# Fitting a minibinder to a tetratricopeptide repeat protein

A helical protein surface poses an awkward chemical problem. Its oily side chains favor burial, while the polar and charged groups beside them give up water only at a cost, and a binder has to accommodate both. Here that surface belonged to a tetratricopeptide repeat protein from an unclassified Mesotoga, and the binder was a helical miniprotein of 84 residues.

Target sequence, possibly a single domain: MEDNTEIKDRVVELLTEYMSVPESDLSLKITYLNKAISSLNHQGNTLAAHGIVEREIRRFDNCDSLEMAVLLNSMIKLSALVGDFAGAVEYSRRAQTICREKEEEGLLTRVLINTSGIYFKMKEYDKAFSNANKALQMARKKW

Starting binder: DEEELEFQKDLLKAAFDLQIDKLTDEDDIEKAKEIEDYAMKALDEGASKKEKEEAKEKIAELEENPAINKFLKKFFESLAEEFD

The predicted pose of the binder on its target:
Amino acid sequence: MEDNTEIKDRVVELLTEYMSVPESDLSLKITYLNKAISSLNHQGNTLAAHGIVEREIRRFDNCDSLEMAVLLNSMIKLSALVGDFAGAVEYSRRAQTICREKEEEGLLTRVLINTSGIYFKMKEYDKAFSNANKALQMARKKW
Amino acid sequence: DEEELEFQKDLLKAAFDLQIDKLTDEDDIEKAKEIEDYAMKALDEGASKKEKEEAKEKIAELEENPAINKFLKKFFESLAEEFD
């Protein structure tokens, strides 16, 4: 019978893998970080997830990969949860740039939706609806 | 091309209408429909800068109503769930 100890061990395992990847392979490092953050979010440990990424994200200042955009998208919501709306907007701007350059419409749609929620909380309604509308237009293309 | 533009407006309107259908208070429904109209005006490229600013002010005023605040929160949450 599996228990909560096994679930907690998965996050530790993923972070251990993250720390063991050399700095020469930032893509794999970000991949493990994304998996650890996803597991923490699933557990409801969003403060821990935010804290870990906030400490580590400067390592990836020059990364423009798909997995970096995934990490940035996670930080949009996590930053908003801790009240850092300015940070959330900056992570959104960077994630959008990567997604557009790599033509990643699925991820861009999710980034725009999350960003619309951020602008709504900031009471910037024109930007909130603009981002939501762009996301809906992109989703229509897929259907 | 006119059909595509019309369809794009219909998607945002449809998303609003789905959330409006969940409301039961007639005054809340009327105010939510006003929000919908102002949102469409704010996105209208033919609208003047003054008209867009007025739309934003009206949305802010209506959002002071707790029921409308909750409606808008649910609207954006439902979009996030759809694509999450």

All structures and effects on binding described here came from a prediction model, not from laboratory tests. Each variant was built on the running best and compared with it. Edited residues belong to the binder, and any residue numbered above 100 belongs to the target.

## 1. Q8W

The starting binder had no reliable placement on the target, so Gln8, in helix 1, had no known partner. With tryptophan there, predicted affinity fell. The placement remained uncertain, leaving no contacts to explain the drop.

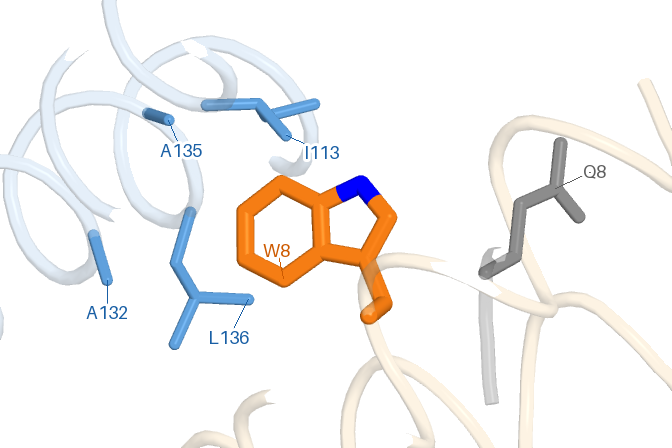
Q8W near the target's Ile113, Ala132 and Leu136, with the old binder overlaid on the new pose (old side chain gray, new one orange, target residues blue). Here and below, any dashes link polar atoms that lie close in one sampled model; only those that persist from model to model count as bonds in the text.

## 2. E4A

This edit removed a negative charge from helix 1, where Glu4 likewise had no assignable contacts. Predicted affinity hardly moved. Ala4 formed no lasting contact with the target, and the starting design stayed.

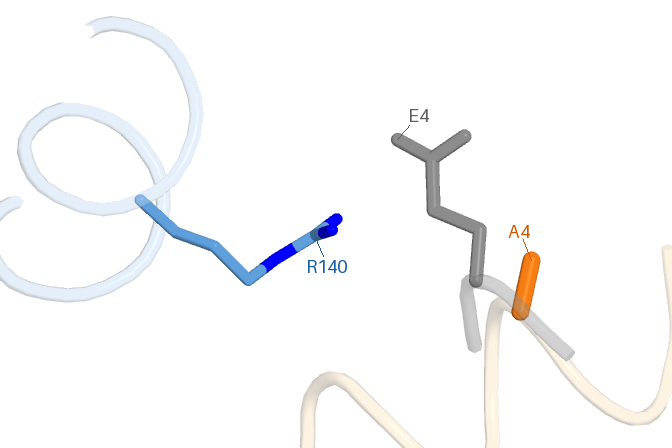
E4A and the target's Arg140.

## 3. E82Q

Glu82, in helix 4 and also without a known partner, became its neutral amide. The edit was predicted to be harmless, though no help. The binder still lacked a dependable pose, and the edit was set aside.

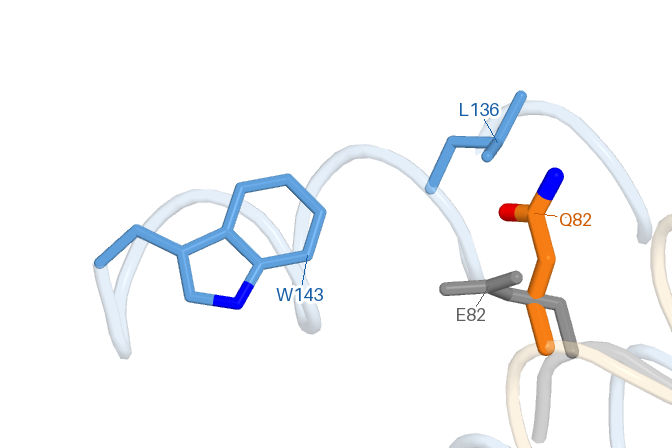
E82Q with the target's Leu136 and Trp143.

## 4. L43R

In helix 2, Leu43, whose contacts were equally undefined, gave way to arginine. Predicted affinity was lower. No trustworthy pose emerged, so the cost of exchanging a hydrocarbon for a charge could not be traced to any contact.

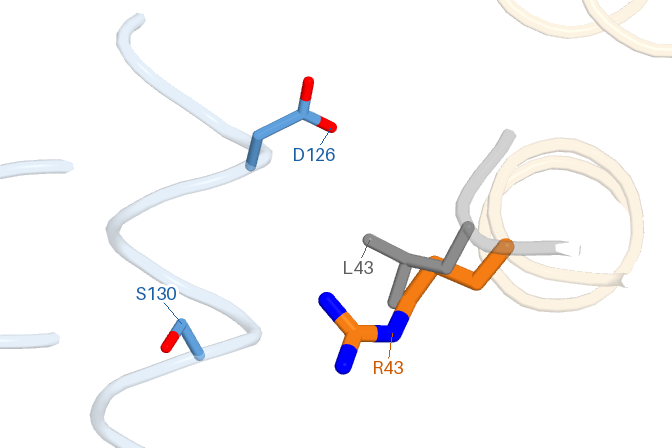
L43R near the target's Asp126 and Ser130, with the old binder overlaid on the new pose.

## 5. N69H

Asn69, in helix 4, had no established contact when histidine replaced it. Predicted affinity rose sharply, and this variant became the running best. The binder now had a defined pose, with His69 against the target's Phe120. An imidazole ring offers a broader face to an aromatic neighbor than an amide does, which may have helped the binder settle.

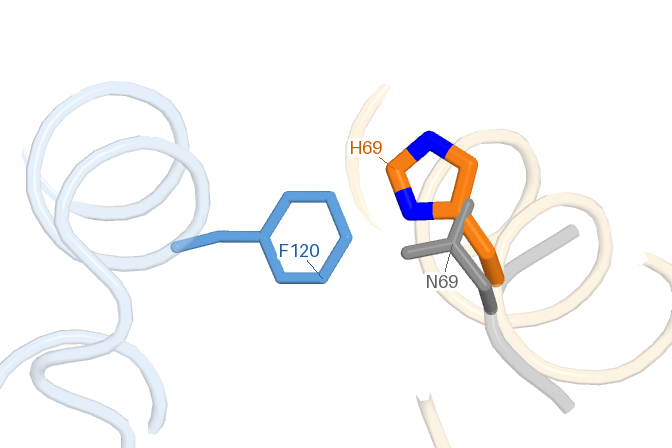
N69H and the target's Phe120.

## 6. F76R+L79A

Both edits fell in helix 4. Phe76 had nestled among the target's Ser116, Phe120, Ala128 and Phe129, while Leu79 rested against Ile113. Together the edits were predicted to be very harmful, and the pose became unreliable. Putting a charge in a largely nonpolar hollow and trimming nearby hydrocarbon were both plausible causes, but this variant could not separate them.

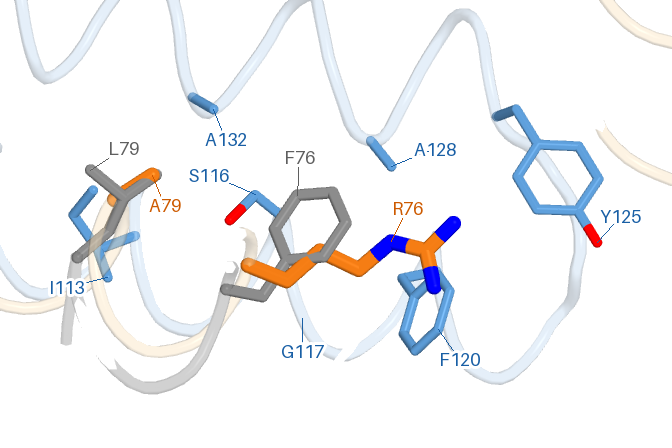
F76R+L79A overlaid on the earlier pose, with the target's Ile113, Ser116, Phe120 and Ala128.

## 7. Q8K+L72F

Gln8 had lain against the target's Gln137, and Leu72, in helix 4, against Phe120. With lysine and phenylalanine in their places, predicted affinity fell steeply. The model no longer placed the binder with any certainty. The larger ring may have crowded Phe120, or lysine may have suited the polar edge poorly. Neither edit was tested alone.

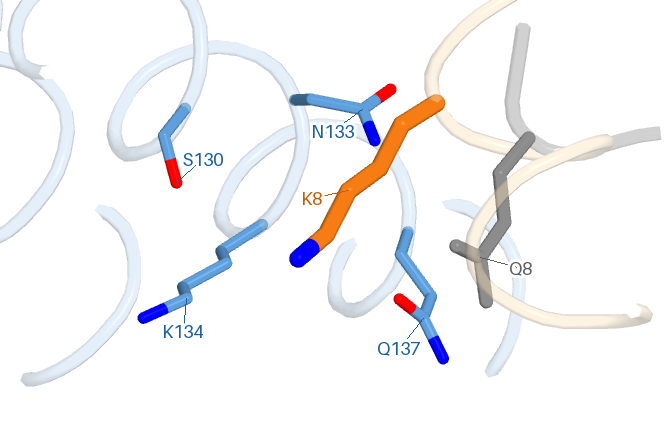
Q8K overlaid on the earlier pose, with the target's Asn133, Lys134 and Gln137.

## 8. A60G

Ala60, in helix 3, touched the target's Tyr125, and this edit removed its methyl group. Predicted affinity was essentially unchanged. Gly60 only grazed the tyrosine, suggesting that this small contact contributed little. Alanine stayed.

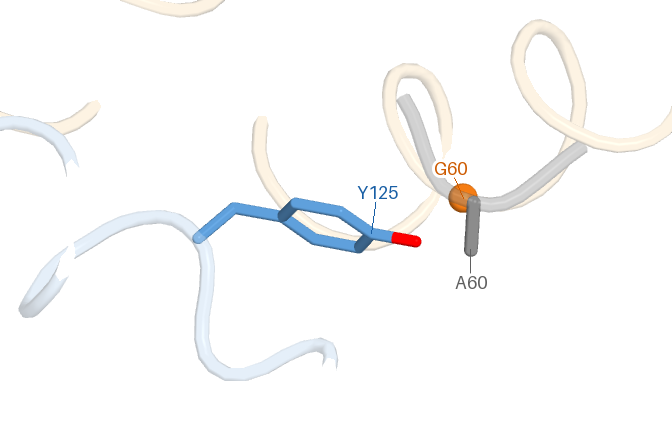
A60G and the target's Tyr125.

## 9. F75L

Phe75, in helix 4, leaned on the target's Phe129 before being replaced by leucine. The edit was predicted to be harmful. Leu75 scarcely reached Phe129, so a nonpolar side chain was apparently not enough: the reach and flat face of the ring seemed to matter.

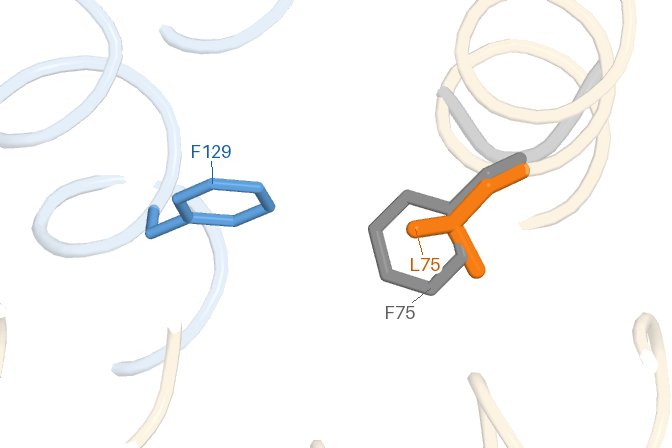
F75L and the target's Phe129.

## 10. L79K+F83Q

Leu79 lay against the target's Ile113, and one turn along helix 4, Phe83 fitted among Thr109, Ile113, Leu136 and Ala139. Making both polar left predicted affinity far lower. The defined pose was lost too. Lysine and glutamine were probably poor covers for this oily patch, though their separate shares remained unknown.

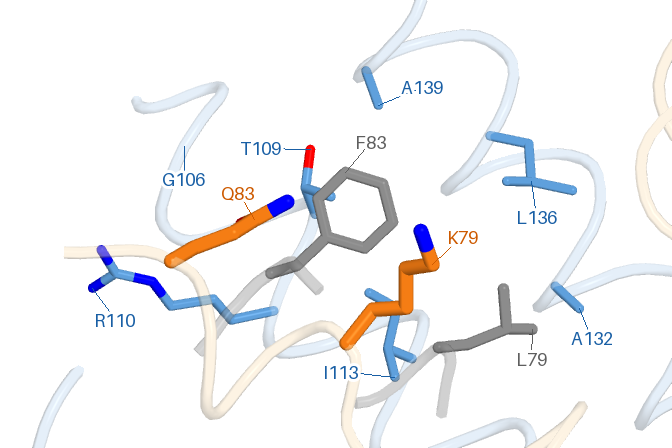
L79K+F83Q with the target's Thr109, Ile113, Leu136 and Ala139.

## 11. F76Y

This edit added just a hydroxyl to Phe76, the ring enclosed by the target's Ser116, Phe120, Ala128 and Phe129. Predicted affinity dropped sharply. No reliable pose survived. The hollow probably had no room or hydrogen-bonding partner for a polar tip, a reading that also fit the earlier variant carrying arginine here.

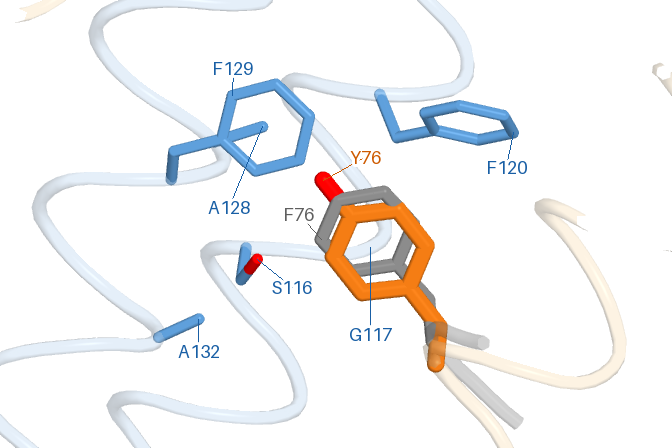
F76Y with the target's Ser116, Phe120, Ala128 and Phe129.

## 12. K56T+K73S

Two lysines became small hydroxyl residues. Lys56, in helix 3, had formed a salt bridge with the target's Asp126, and Lys73, in helix 4, had lain against Phe120. Predicted affinity was higher, and both edits joined the running best. Thr56 still touched Asp126 without the salt bridge, while Ser73 only brushed Phe120. These reduced contacts did not explain the gain. Shorter side chains may have cost less to immobilize, but neither edit could be credited alone.

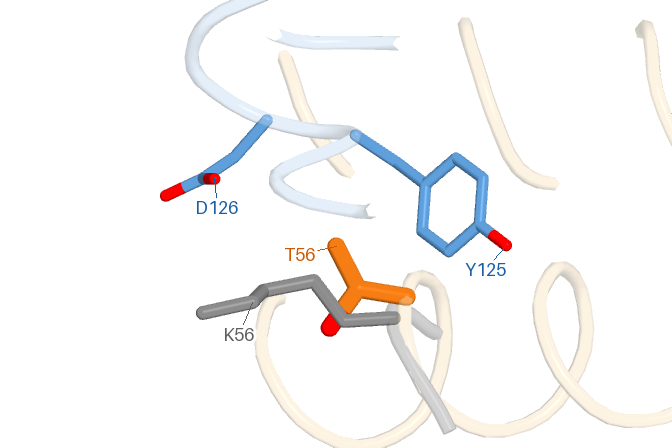
K56T with the target's Tyr125 and Asp126.

## 13. L12G+A80R

Leu12, in helix 1, rested on the target's Leu136, whereas Ala80, in helix 4, made only glancing contact with Ile113 and Asn114. Predicted affinity fell for the pair. Gly12 barely reached Asn133 and Leu136, and Arg80 met Ile113 but came close to the target's positively charged Lys77. Elsewhere, the binder's Ser73 closed on Phe120, but Glu4 lost a salt bridge to Arg140, Thr56 left Asp126 and Ala60 left Tyr125. Lost packing, a more flexible helix and charge repulsion could each have contributed.

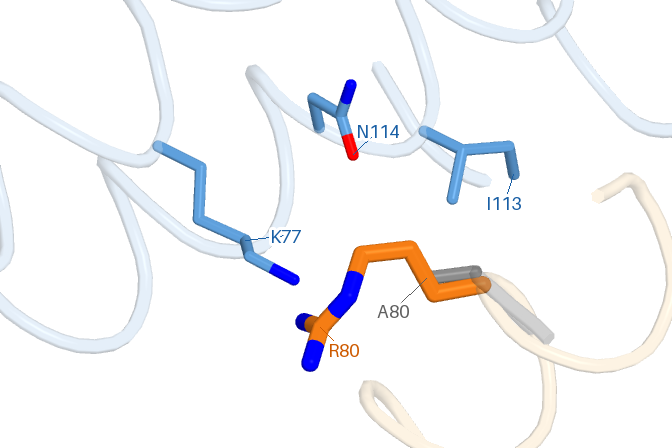
A80R with the target's Lys77, Ile113 and Asn114.

## 14. K9T

Lys9, in helix 1, had no persistent target contact. Changing it to threonine was predicted to be helpful, and the edit was carried forward. Thr9 touched the target's Asn133 and Gln137 only lightly, but its neighbors rearranged. The binder's Asp10 gained a hydrogen bond to Gln137 and took over the Arg140 salt bridge from Glu4, while Gln8 now bonded to Gln137 through backbone. The benefit probably came from this reorganized polar network.

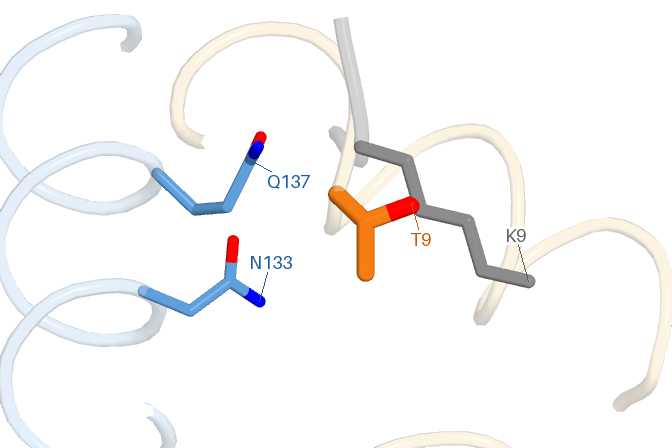
K9T with the target's Asn133 and Gln137.

## 15. A42I+D84N

Ala42, in helix 2, sat against the target's Asp126, and the terminal Asp84 had no stable partner. With isoleucine and asparagine substituted, predicted affinity stayed about level, and neither edit was kept. Ile42 still met Asp126, and Asn84 hydrogen-bonded to Asn114. The binder's Thr56 shifted from Asp126 to Tyr125 and His69 regained contact with Phe120, but Leu12 and Leu43 both left Phe129. Gains and losses may have cancelled.

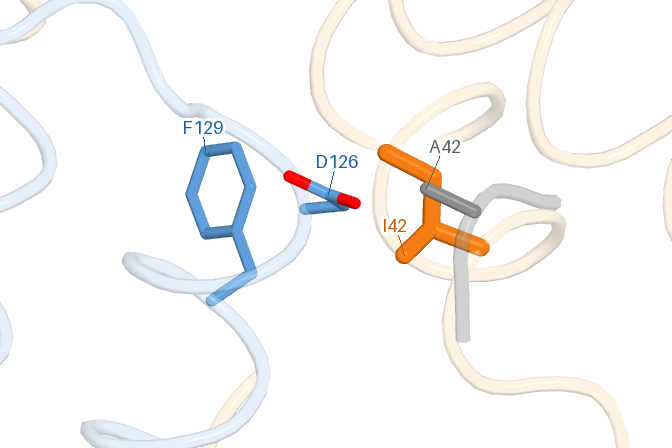
A42I with the target's Asp126 and Phe129.

## 16. I59L

Ile59, in helix 3, pressed against the target's Tyr125. With its isomer leucine, predicted affinity was lower, so isoleucine stayed. Leu59 reached both Tyr125 and Phe129, and the binder's His69 touched Phe120, while Leu12 left Asn133. The contacts gave no clear reason for the decline.

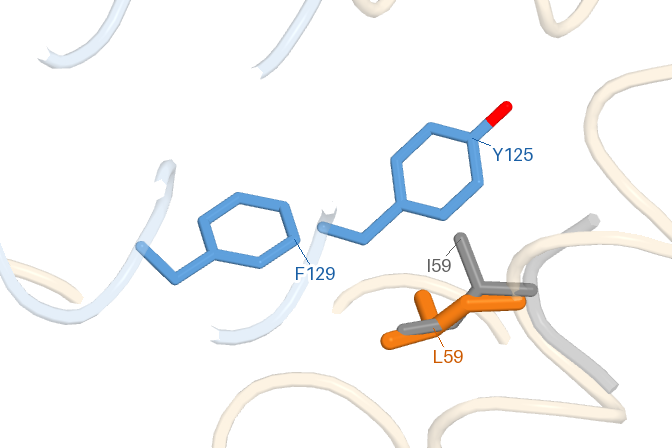
I59L with the target's Tyr125 and Phe129.

## What this target wants from a binder

The best design overall carried K9T, K56T, N69H and K73S. Its predicted affinity was far higher than that of the start, and its interface was modelled with confidence.

Final binder: DEEELEFQTDLLKAAFDLQIDKLTDEDDIEKAKEIEDYAMKALDEGASKKEKEEATEKIAELEENPAIHKFLSKFFESLAEEFD

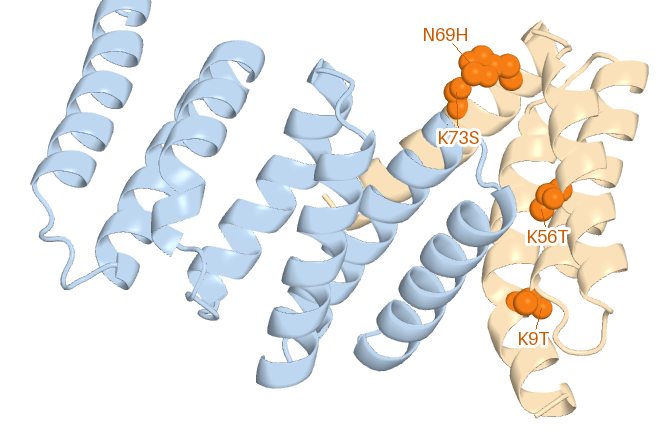
The final complex, with the target pale blue, the binder pale orange and side chains that differ from the start shown as orange spheres.

The predictions favored a nonpolar face on binder helix 4: Leu72 against the target's Phe120, Phe75 against Phe129, Phe76 in the hollow between those rings, and Leu79 and Phe83 over Ile113 and Leu136. Single edits supported phenylalanine at both 75 and 76, whereas the evidence for 72, 79 and 83 came from paired edits. The binder's Leu11, Leu12, Phe16, Ala39 and Leu43 extended the cover over Phe129 and Leu136, and isoleucine at 59 was preferred to leucine beside Tyr125.

Around this core, the model paired polar groups. The binder's Gln8 and Asp10 engaged the target's Asn133, Gln137 and Arg140, and Glu63 bonded to Lys123 and Tyr125. Small hydroxyl residues were favored over lysine at 9 and, jointly, at 56 and 73. Histidine at 69 brought a large predicted gain, although its contact with Phe120 did not persist in the final model.

The predictions argued against polar groups in the helix 4 core, even a single hydroxyl at 76, and against shrinking Phe75 to leucine or putting arginine at 43. Less firmly, they discouraged glycine at 12 and a positive charge near the target's Lys77.